# Mutating a minibinder against an insect WD-repeat protein

The target is a WD-repeat-containing protein from Neoptera.

Target sequence: MCLCLIAQLRGHTAELSNCVWNFACELIATSSLDSTACIWDMRQLDKTLYHIKDHTDEVLDVAFDSTGKRLATASNDCTARVWDVYASADTTARLWLVESGLCSQILAGHEGEVFSSAFNYSGDIILTASKDNTCRLWR

Starting binder sequence: SSASLAAEARATRMILQIIYPEAMEITKSDPEMSRTAQDLDRRFQQLMARFQASKSEKEKRRLLRQMKSVKQEMNLFLFAAAREAAENQ

A model of the two together, with the target as the first chain:
């Protein structure tokens, strides 16, 4: 059996640091050394659903919670950020998603770059791991 | 840089070291699922060992990406196992 290319996710201008599915396999999130992260919808793979540009240095990791409604990003800017992902199938909701993809929380306090993040299975705790040699739990 | 890659690999391991015991606990009554979690942890350990042994920055970047993929697989496995446990309650 031969694997065939189905799609390319174009939009980043530097190397990707991570690429993950949400649990439902409806969304893809990418993180990049271009200091951005992107969310891609499997229904429209030729377009980015949302382009996260708020970090001031390389984004090193992304992770969805179990519901796919929240995304965590981790960055060389010494922060992690939590983003609310509001998904809908229509054109109006897609515009609303772009406008409402606001950072819901900035996880500041690490004394070095944040390299990795994850949600626990219930989604009430976020894990962040940093160059400062700590893993921190956030509720 | 090579030092930055090592720190990134260690950070990835820190996250895995928290989620792996959770996966083992939630699957402790199901030997097949417990073995799946153990296999993912073993795969991560093998990737980390290769990462630490490699002299090539290109190979280290590739191995780091694979380590991040295993972390994601473990996390998705944990999500699936937790959902299954809740459904059997």
């Amino acid at each position: 059996m031969c694997l065939c290319l189905i799609a390319q996710l174009r939009g980043h201008t530097a190397e990707l640091s991570n690429c993950v599915w949400n649990f439902a396999c409806e969304l893809i999130a990418t993180s990049s050394l271009d200091s951005t992260a992107c969310i891609w919808d499997m229904r429209q793979l030729d377009k980015t659903l949302y382009h996260i540009k708020d970090h001031t240095d390389e984004v090193l990791d992304v992770a969805f919670d179990s519901t796919g409604k929240r995304l965590a990003t981790a960055s060389n800017d010494c922060t992690a950020r939590v983003w609310d992902v509001y998904a809908s199938a229509d054109t109006t909701a897609r515009l609303w998603l772009v406008e409402s993809g606001l950072c819901s929380q900035i996880l500041a306090g690490h004394e070095g770059e944040v390299f990795s993040s994850a949600f626990n299975y219930s989604g009430d705790i976020i894990l962040t791991a940093s160059k400062d040699n700590t893993c921190r739990l956030w509720r | 840089s090579s030092a930055s890659l090592a720190a990134e690999a260690r950070a990835t391991r820190m996250i895995l070291q928290i989620i792996y015991p959770e996966a083992m606990e939630i699957t402790k009554s199901d030997p097949e699922m417990s073995r799946t979690a153990q296999d993912l942890d073993r795969r991560f350990q093998q990737l980390m060992a290769r990462f630490q042994a490699s002299k090539s920055e290109k190979e280290k970047r590739r191995l780091l990406r694979q380590m991040k993929s295993v972390k994601q697989e473990m996390n998705l496995f944990l999500f699936a196992a937790a959902r299954e446990a809740a459904e059997n309650q």

All structures and binding outcomes here are computational predictions, and none has been measured.

## Variant 1

Does Glu8→Trp + Ile15→Leu + Lys68→Arg weaken or strengthen the starting binder's modelled binding?

Prediction: It weakens it greatly, leaving no reliable pose. In helix 1, Glu8 rests on target Phe115, and Ile15 on target Ser116 and Leu127 to Ala129. In helix 3, Lys68 hydrogen-bonds to the backbone of target Ser17 and Leu60. Any of these fits may be upset, so the starting design remains the baseline.

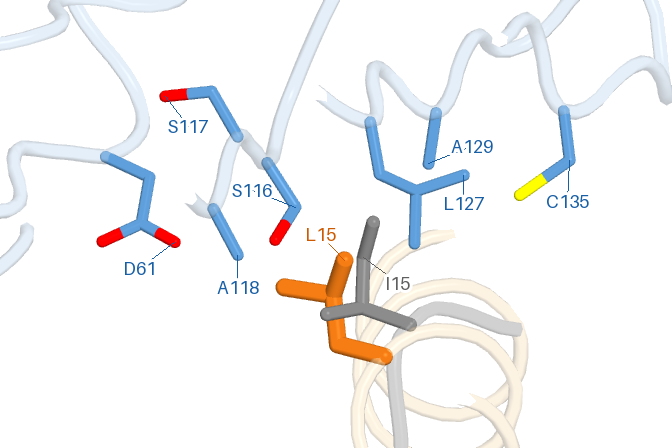
Ile15→Leu near target Ser116, Leu127 and Ala129, with the old side chain gray, the new one orange and target residues blue. These views use one predicted model apiece and draw its polar contacts as dashes; the text counts only contacts that most of the models share.

## Variant 2

If the baseline acquires Ile15→Leu + Asn75→Ser + Leu76→Met, which way does predicted binding move?

Prediction: Downward, with no dependable pose. In helix 3, Asn75 only grazes target Ala118 and Phe119, while Leu76 lies against target Phe23. Both hydrophobic swaps preserve character but alter shape, which may matter here.

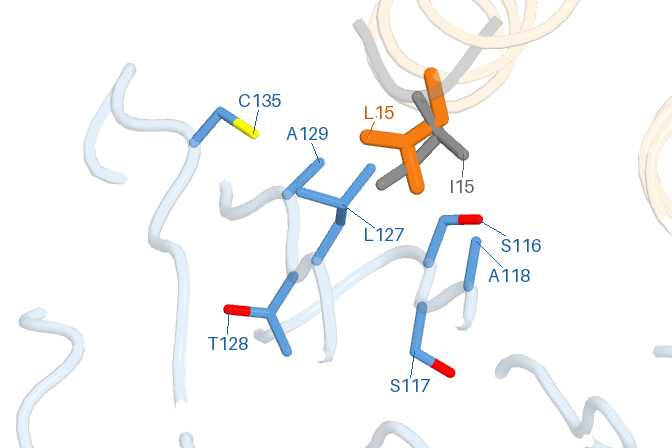
Ile15→Leu beside target Ser116, Leu127 and Thr128.

## Variant 3

Is Ile15→Leu + Phe79→Met an improvement or a regression in predicted binding?

Prediction: A large regression, and the pose is uncertain. Phe79 in helix 3 spans target Phe23, Asp65, Ser66 and Tyr121, a surface that flexible methionine may cover less well. Leu15 has now appeared in three losing variants, though never alone.

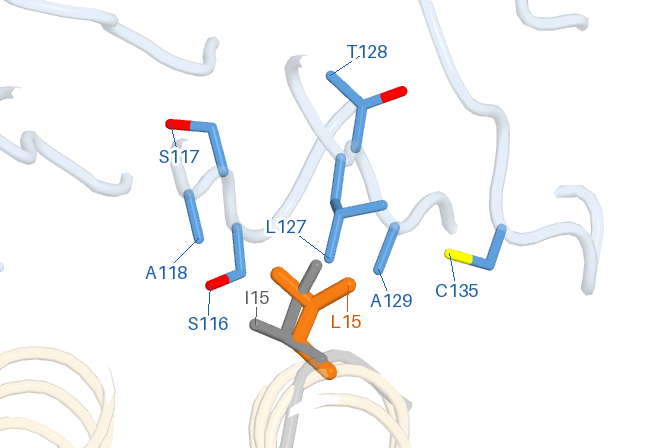
Ile15→Leu with target Ser117, Leu127 and Ala129.

## Variant 4

Does Ala7→Thr + Ala11→Ile + Phe79→Ile weaken or strengthen modelled binding?

Prediction: It weakens it sharply, and no trustworthy pose emerges. Both helix 1 alanines sit against target Phe115, with Ala11 also meeting target Ala129. Branched side chains could crowd that surface, while Ile79 gives up an aromatic ring.

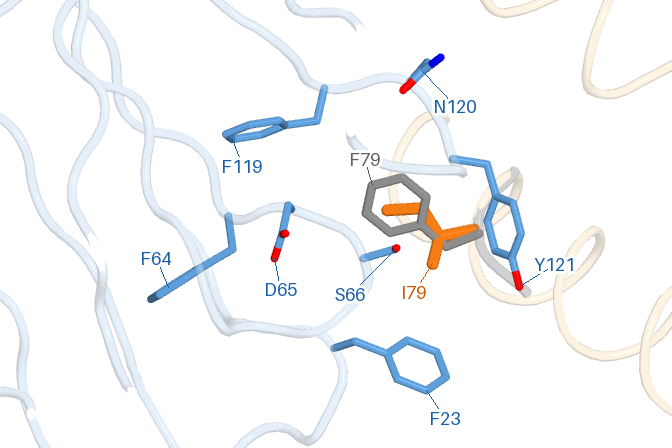
Phe79→Ile near target Phe23, Ser66 and Tyr121.

## Variant 5

Suppose the baseline takes on Glu8→Asp + Met14→Lys + Phe79→Arg. Where does predicted binding go?

Prediction: Far down, again without a credible pose. Met14 in helix 1 lies on target Ala129, Asn133 and Cys135. Putting charges there and at binder position 79 may be costly, since burying a charge strips away its water. Asp8 also has less reach toward target Phe115.

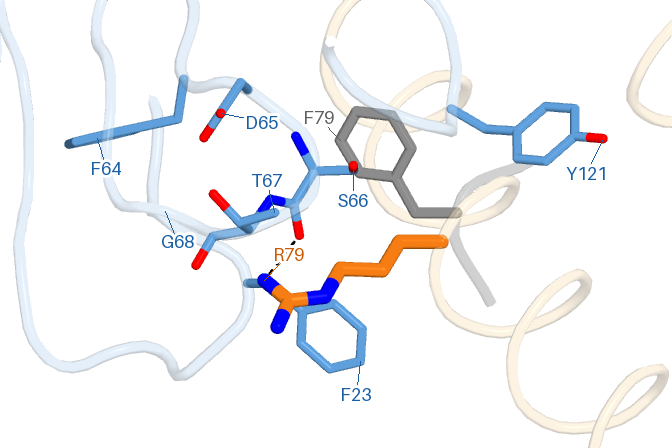
Phe79→Arg near target Phe23, Asp65 and Tyr121.

## Variant 6

For predicted binding, is Ile15→Val + Ala86→Glu an improvement or a regression?

Prediction: An improvement. The smaller Val15 retains only target Ser116 from isoleucine's contacts. In helix 3, where Ala86 had no lasting partner, Glu86 lies against target Tyr121 and hydrogen-bonds to it. Binder Arg83 also gains that tyrosine, and binder Ala7 reaches target Lys131. The added hold on the tyrosine is a plausible cause, though neither mutation is isolated. This becomes the baseline.

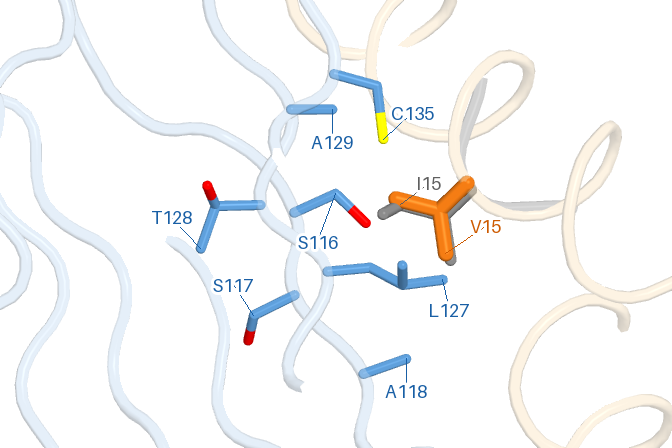
Ile15→Val beside target Ser116, Leu127 and Ala129.

## Variant 7

Does Ala7→Met + Met14→Gln weaken or strengthen modelled binding?

Prediction: It weakens it. Met7 meets the same target residues as alanine, Phe115 and Lys131. Gln14 only skims the patch that methionine covered and loses target Cys135, suggesting that a nonpolar chain fits better there.

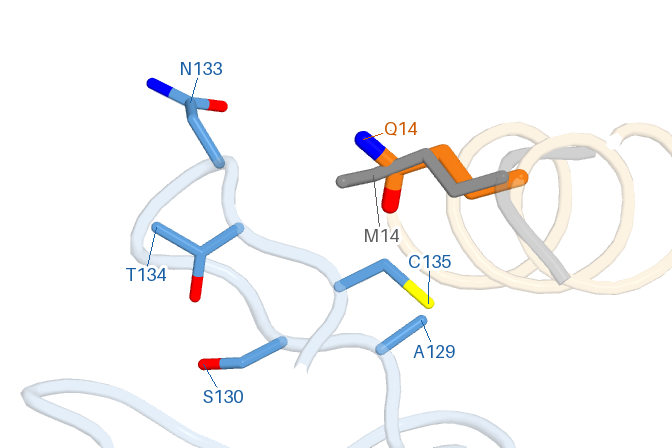
Met14→Gln near target Ala129, Asn133 and Cys135.

## Variant 8

Were the baseline to acquire Glu8→Ser + Val15→Ile, which way would predicted binding move?

Prediction: Downward. Ser8 still meets target Phe115, and Ile15 extends beyond target Ser116 to Ser117, Leu127, Thr128 and Ala129. This wider contact does not explain the decline. Serine's short reach or poorer helix-forming tendency might contribute.

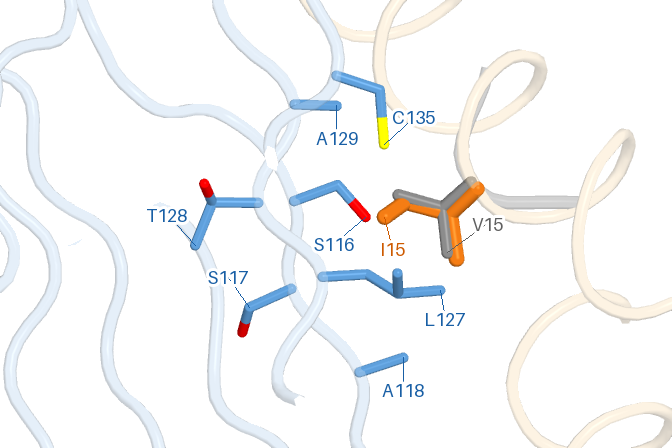
Val15→Ile near target Ser116, Leu127 and Thr128.

## Variant 9

Is Glu8→Gln + Thr12→Val + Phe51→Leu an improvement or a regression in modelled binding?

Prediction: An improvement. Gln8 stays on target Phe115, Val12 brushes target Ser116 as threonine did, and position 51 in helix 2 stays clear of the target. Binder Ala7 loses its hold on target Lys131. The contacts do not explain the gain, although a neutral side chain may sit more easily against an aromatic ring. All three mutations join the baseline.

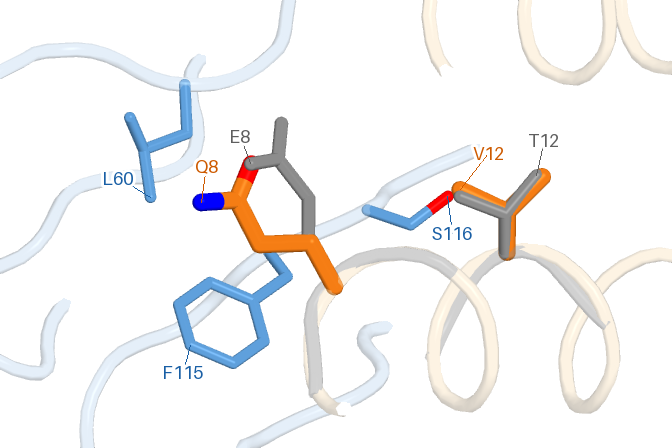
Glu8→Gln + Thr12→Val beside target Leu60, Phe115 and Ser116.

## Variant 10

Does Ala11→Gln + Gln72→Ile + Ala80→Asp weaken or strengthen modelled binding?

Prediction: It weakens it severely, with no convincing pose. Gln72 in helix 3 rests on target Val20 and hydrogen-bonds to the backbone of target Trp21, which isoleucine's side chain cannot do. The other mutations put larger, polar groups where alanines meet target Phe115 and Phe23. Any of the three could be responsible.

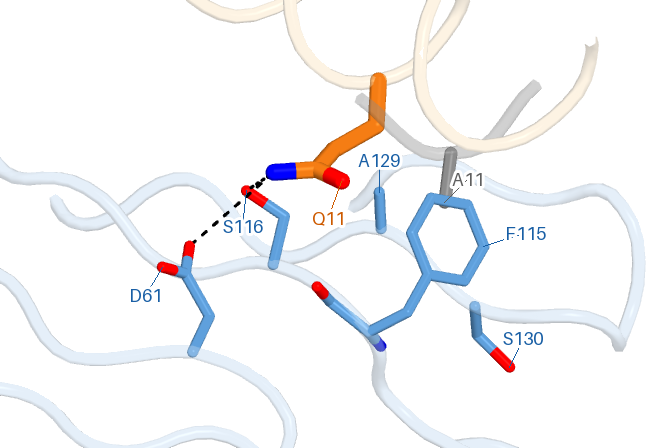
Ala11→Gln near target Phe115, Ser116 and Ala129.

## Variant 11

If the baseline gains Gln8→Ala + Val12→Thr + Arg13→Leu, where does predicted binding head?

Prediction: Steeply downward. Local contacts hardly change: Ala8 meets target Phe115, Thr12 grazes target Ser116, and position 13 has no regular partner. Elsewhere, binder Val15 loses target Ser116, binder Ile18 loses target Cys135, and binder Lys68 loses its bond to target Ser17. The helices may have shifted.

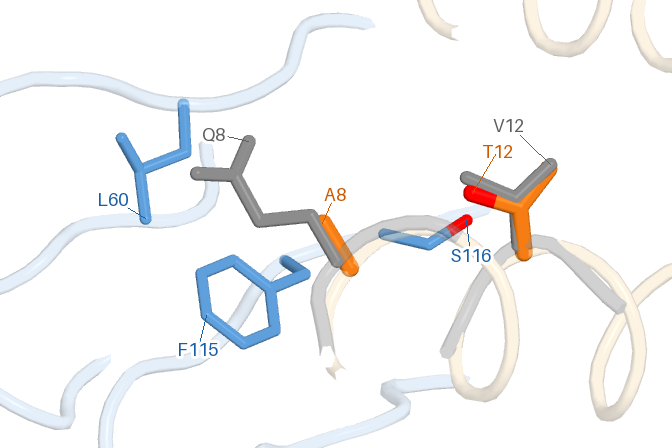
Gln8→Ala + Val12→Thr beside target Leu60, Phe115 and Ser116.

## Variant 12

Is Ser4→Arg + Ser34→Arg an improvement or a regression in predicted binding?

Prediction: Neither; it performs about on par. Neither serine engaged the target. Arg4 in helix 1 adds a salt bridge to target Glu58 and a hydrogen bond to target Asn76, while Arg34 in helix 2 finds no partner. Peripheral polar bonds may barely repay the water they displace. The baseline is unchanged.

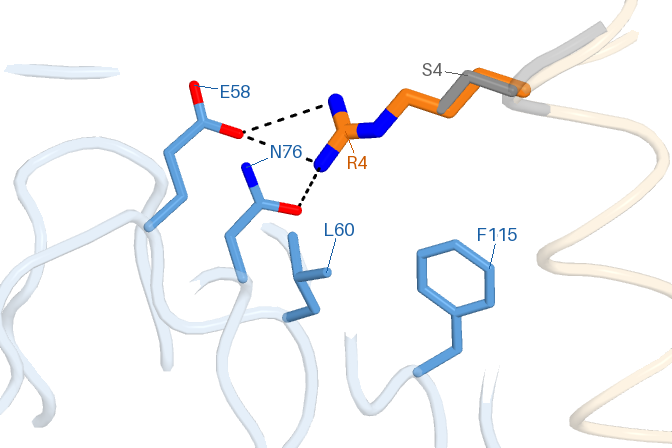
Ser4→Arg near target Glu58 and Asn76.

## Variant 13

Does Val12→Thr + Arg61→His + Asn75→Val weaken or strengthen modelled binding?

Prediction: Neither; it holds roughly steady. Thr12 still brushes target Ser116, His61 in helix 3 drops a faint contact with target Glu15, and Val75 grazes target Ala118 but no longer Phe119. These contacts were marginal already, which may explain the tolerance. The baseline stays.

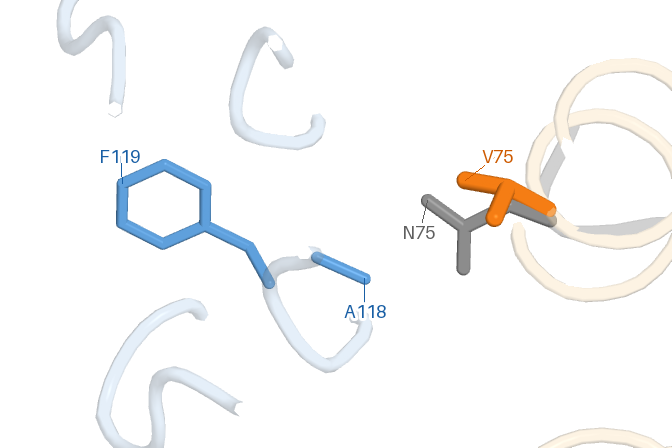
Asn75→Val beside target Ala118 and Phe119.

## Variant 14

Suppose the baseline acquires Ser1→Gly + Ile18→Gln + Asn75→Gln. Which way does predicted binding move?

Prediction: Upward. Gln75, one carbon longer than asparagine, turns a glancing contact into a hydrogen bond with the backbone of target Phe119. Gln18 in helix 1 keeps target Leu127 but releases Cys135, and binder Phe79 loses target Asn120. Position 1 remains free of the target. The new bond is an appealing explanation, but is not tested alone. This variant becomes the baseline.

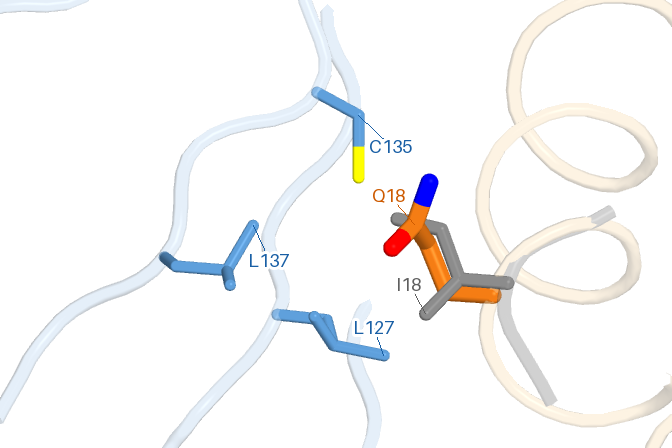
Ile18→Gln near target Leu127, Cys135 and Leu137.

## Variant 15

Is Val12→Ile + Leu76→Asn + Phe79→Met an improvement or a regression in modelled binding?

Prediction: A major regression. Ile12 still only grazes target Ser116. Polar Asn76 loosens contact with target Phe23, and Met79 keeps target Phe23 and Ser66 but loses Asp65 and Tyr121. Binder Glu22, Ile26 and Leu78 now meet that tyrosine, while binder Arg83 and Glu86 cease packing against it. Binder Gln72 also loses its bond to target Trp21. Helix 3 appears less well seated.

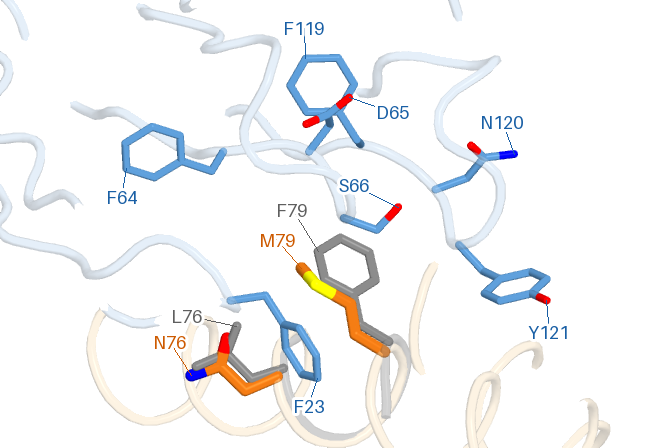
Leu76→Asn + Phe79→Met near target Phe23, Ser66 and Tyr121.

## Variant 16

Does Ala11→Gly + Glu86→Val weaken or strengthen modelled binding?

Prediction: It weakens it. Without a methyl group, Gly11 only skims target Phe115 and Ala129, and glycine tends to destabilize helices. Val86 loses target Tyr121, as does binder Arg83. Binder Val15 gains target Ser117, apparently too little to compensate.

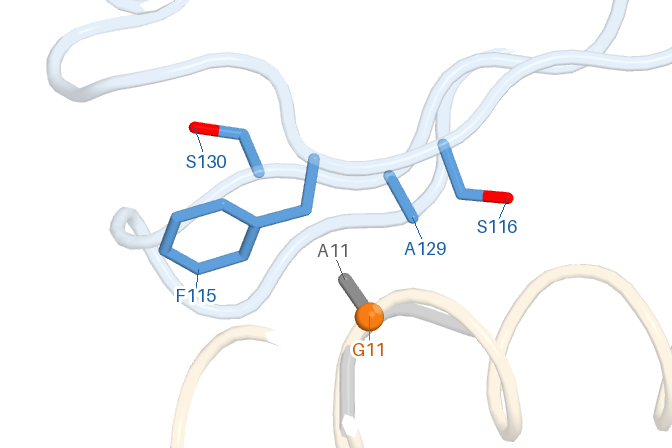
Ala11→Gly beside target Phe115 and Ala129.

## Variant 17

If the baseline takes on Ala11→Val + Arg61→Asn + Glu86→Val, where does predicted binding go?

Prediction: Far downward. Val11 adds target Ser130 to alanine's contacts, but binder Met14 loses target Ala129, hinting that the extra bulk displaces helix 1. Asn61 hydrogen-bonds to target Glu15, which arginine only brushed. Val86 cannot maintain the hydrogen bond to target Tyr121 and hardly reaches it.

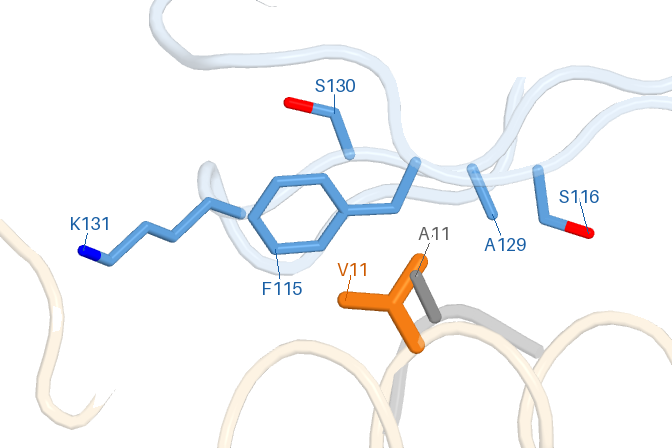
Ala11→Val near target Phe115, Ala129 and Ser130.

## Variant 18

For predicted binding, is Gln18→Asn + Ile19→Lys an improvement or a regression?

Prediction: A regression. The shorter Asn18 keeps only a light touch on target Leu127. Lys19 trades isoleucine's faint contacts with target Ala118 and Leu127 for a hydrogen bond to the backbone of target Phe119, while binder Glu86 stops packing against target Tyr121. The lost packing may outweigh the new bond.

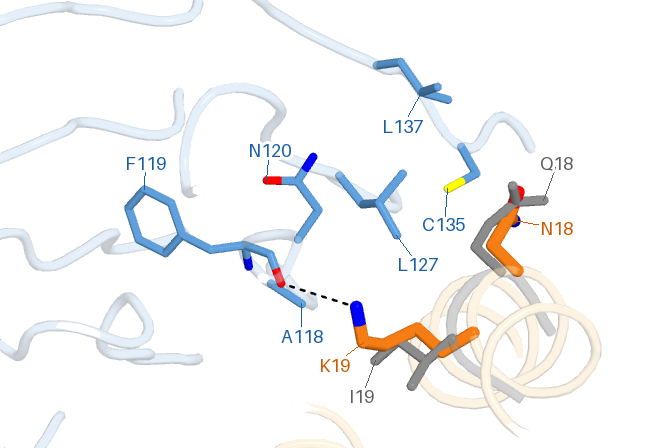
Gln18→Asn + Ile19→Lys near target Phe119 and Leu127.

## Variant 19

Does Ala7→Gln + Gln75→Lys + Phe79→Glu weaken or strengthen modelled binding?

Prediction: It weakens it greatly. Gln7 sits more firmly on target Phe115 and Lys131, and Lys75 bonds to the backbone of target Phe64 instead of Phe119. Glu79 loses target Asp65 and Tyr121, perhaps because it lacks a ring and shares aspartate's charge. Binder Arg83 and Glu86 also stop packing against that tyrosine, and binder Met14 loses target Thr134. A salt bridge from binder Arg65 to target Glu15 seems not to offset this.

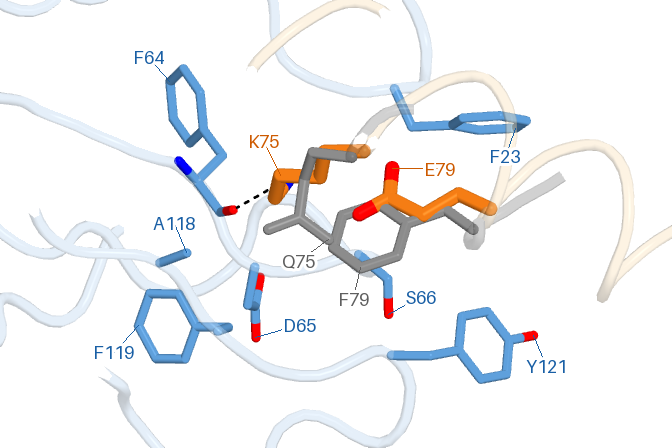
Gln75→Lys + Phe79→Glu near target Phe64, Asp65 and Tyr121.

## The best design

Variant 14 is the best overall, with a confidently modelled interface and far better predicted binding than the start. It carries Ser1→Gly + Glu8→Gln + Thr12→Val + Ile15→Val + Ile18→Gln + Phe51→Leu + Asn75→Gln + Ala86→Glu.

Final binder sequence: GSASLAAQARAVRMVLQQIYPEAMEITKSDPEMSRTAQDLDRRFQQLMARLQASKSEKEKRRLLRQMKSVKQEMQLFLFAAAREAEENQ

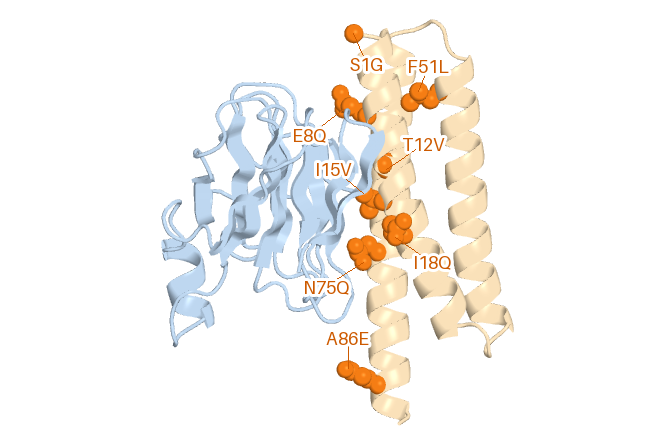
The whole final complex, with the target pale blue, the binder pale orange and side chains that differ from the start as orange spheres.

## What this target wants from a binder

Every variant combines mutations, so preferences at single positions are inferences.

On binder helix 1, the predictions favor Gln8 and a small Ala11 against target Phe115, nonpolar Met14 across target Ala129 and Asn133 to Cys135, compact Val15 on target Ser116, and Gln18 long enough to reach target Leu127.

On helix 3, they favor side chains that donate hydrogen bonds to the target backbone: Lys68 to target Ser17 and Leu60, Lys71 to target Ser117, Gln72 to target Trp21, and Gln75 to target Phe119. Binder Lys71, never mutated, also forms a salt bridge with target Asp61. Farther along, aromatic Phe79 bridges target Phe23 and Tyr121. Binder Leu76, Ala80 and Arg83 flank the former, while binder Ala82, Arg83 and hydrogen-bonding Glu86 surround the latter.

The predictions argue against replacing binder Phe79, resizing Ala11, making positions 14 or 76 polar, or using leucine at 15 or valine at 86. They favor preserving the fit of both helices over adding peripheral contacts.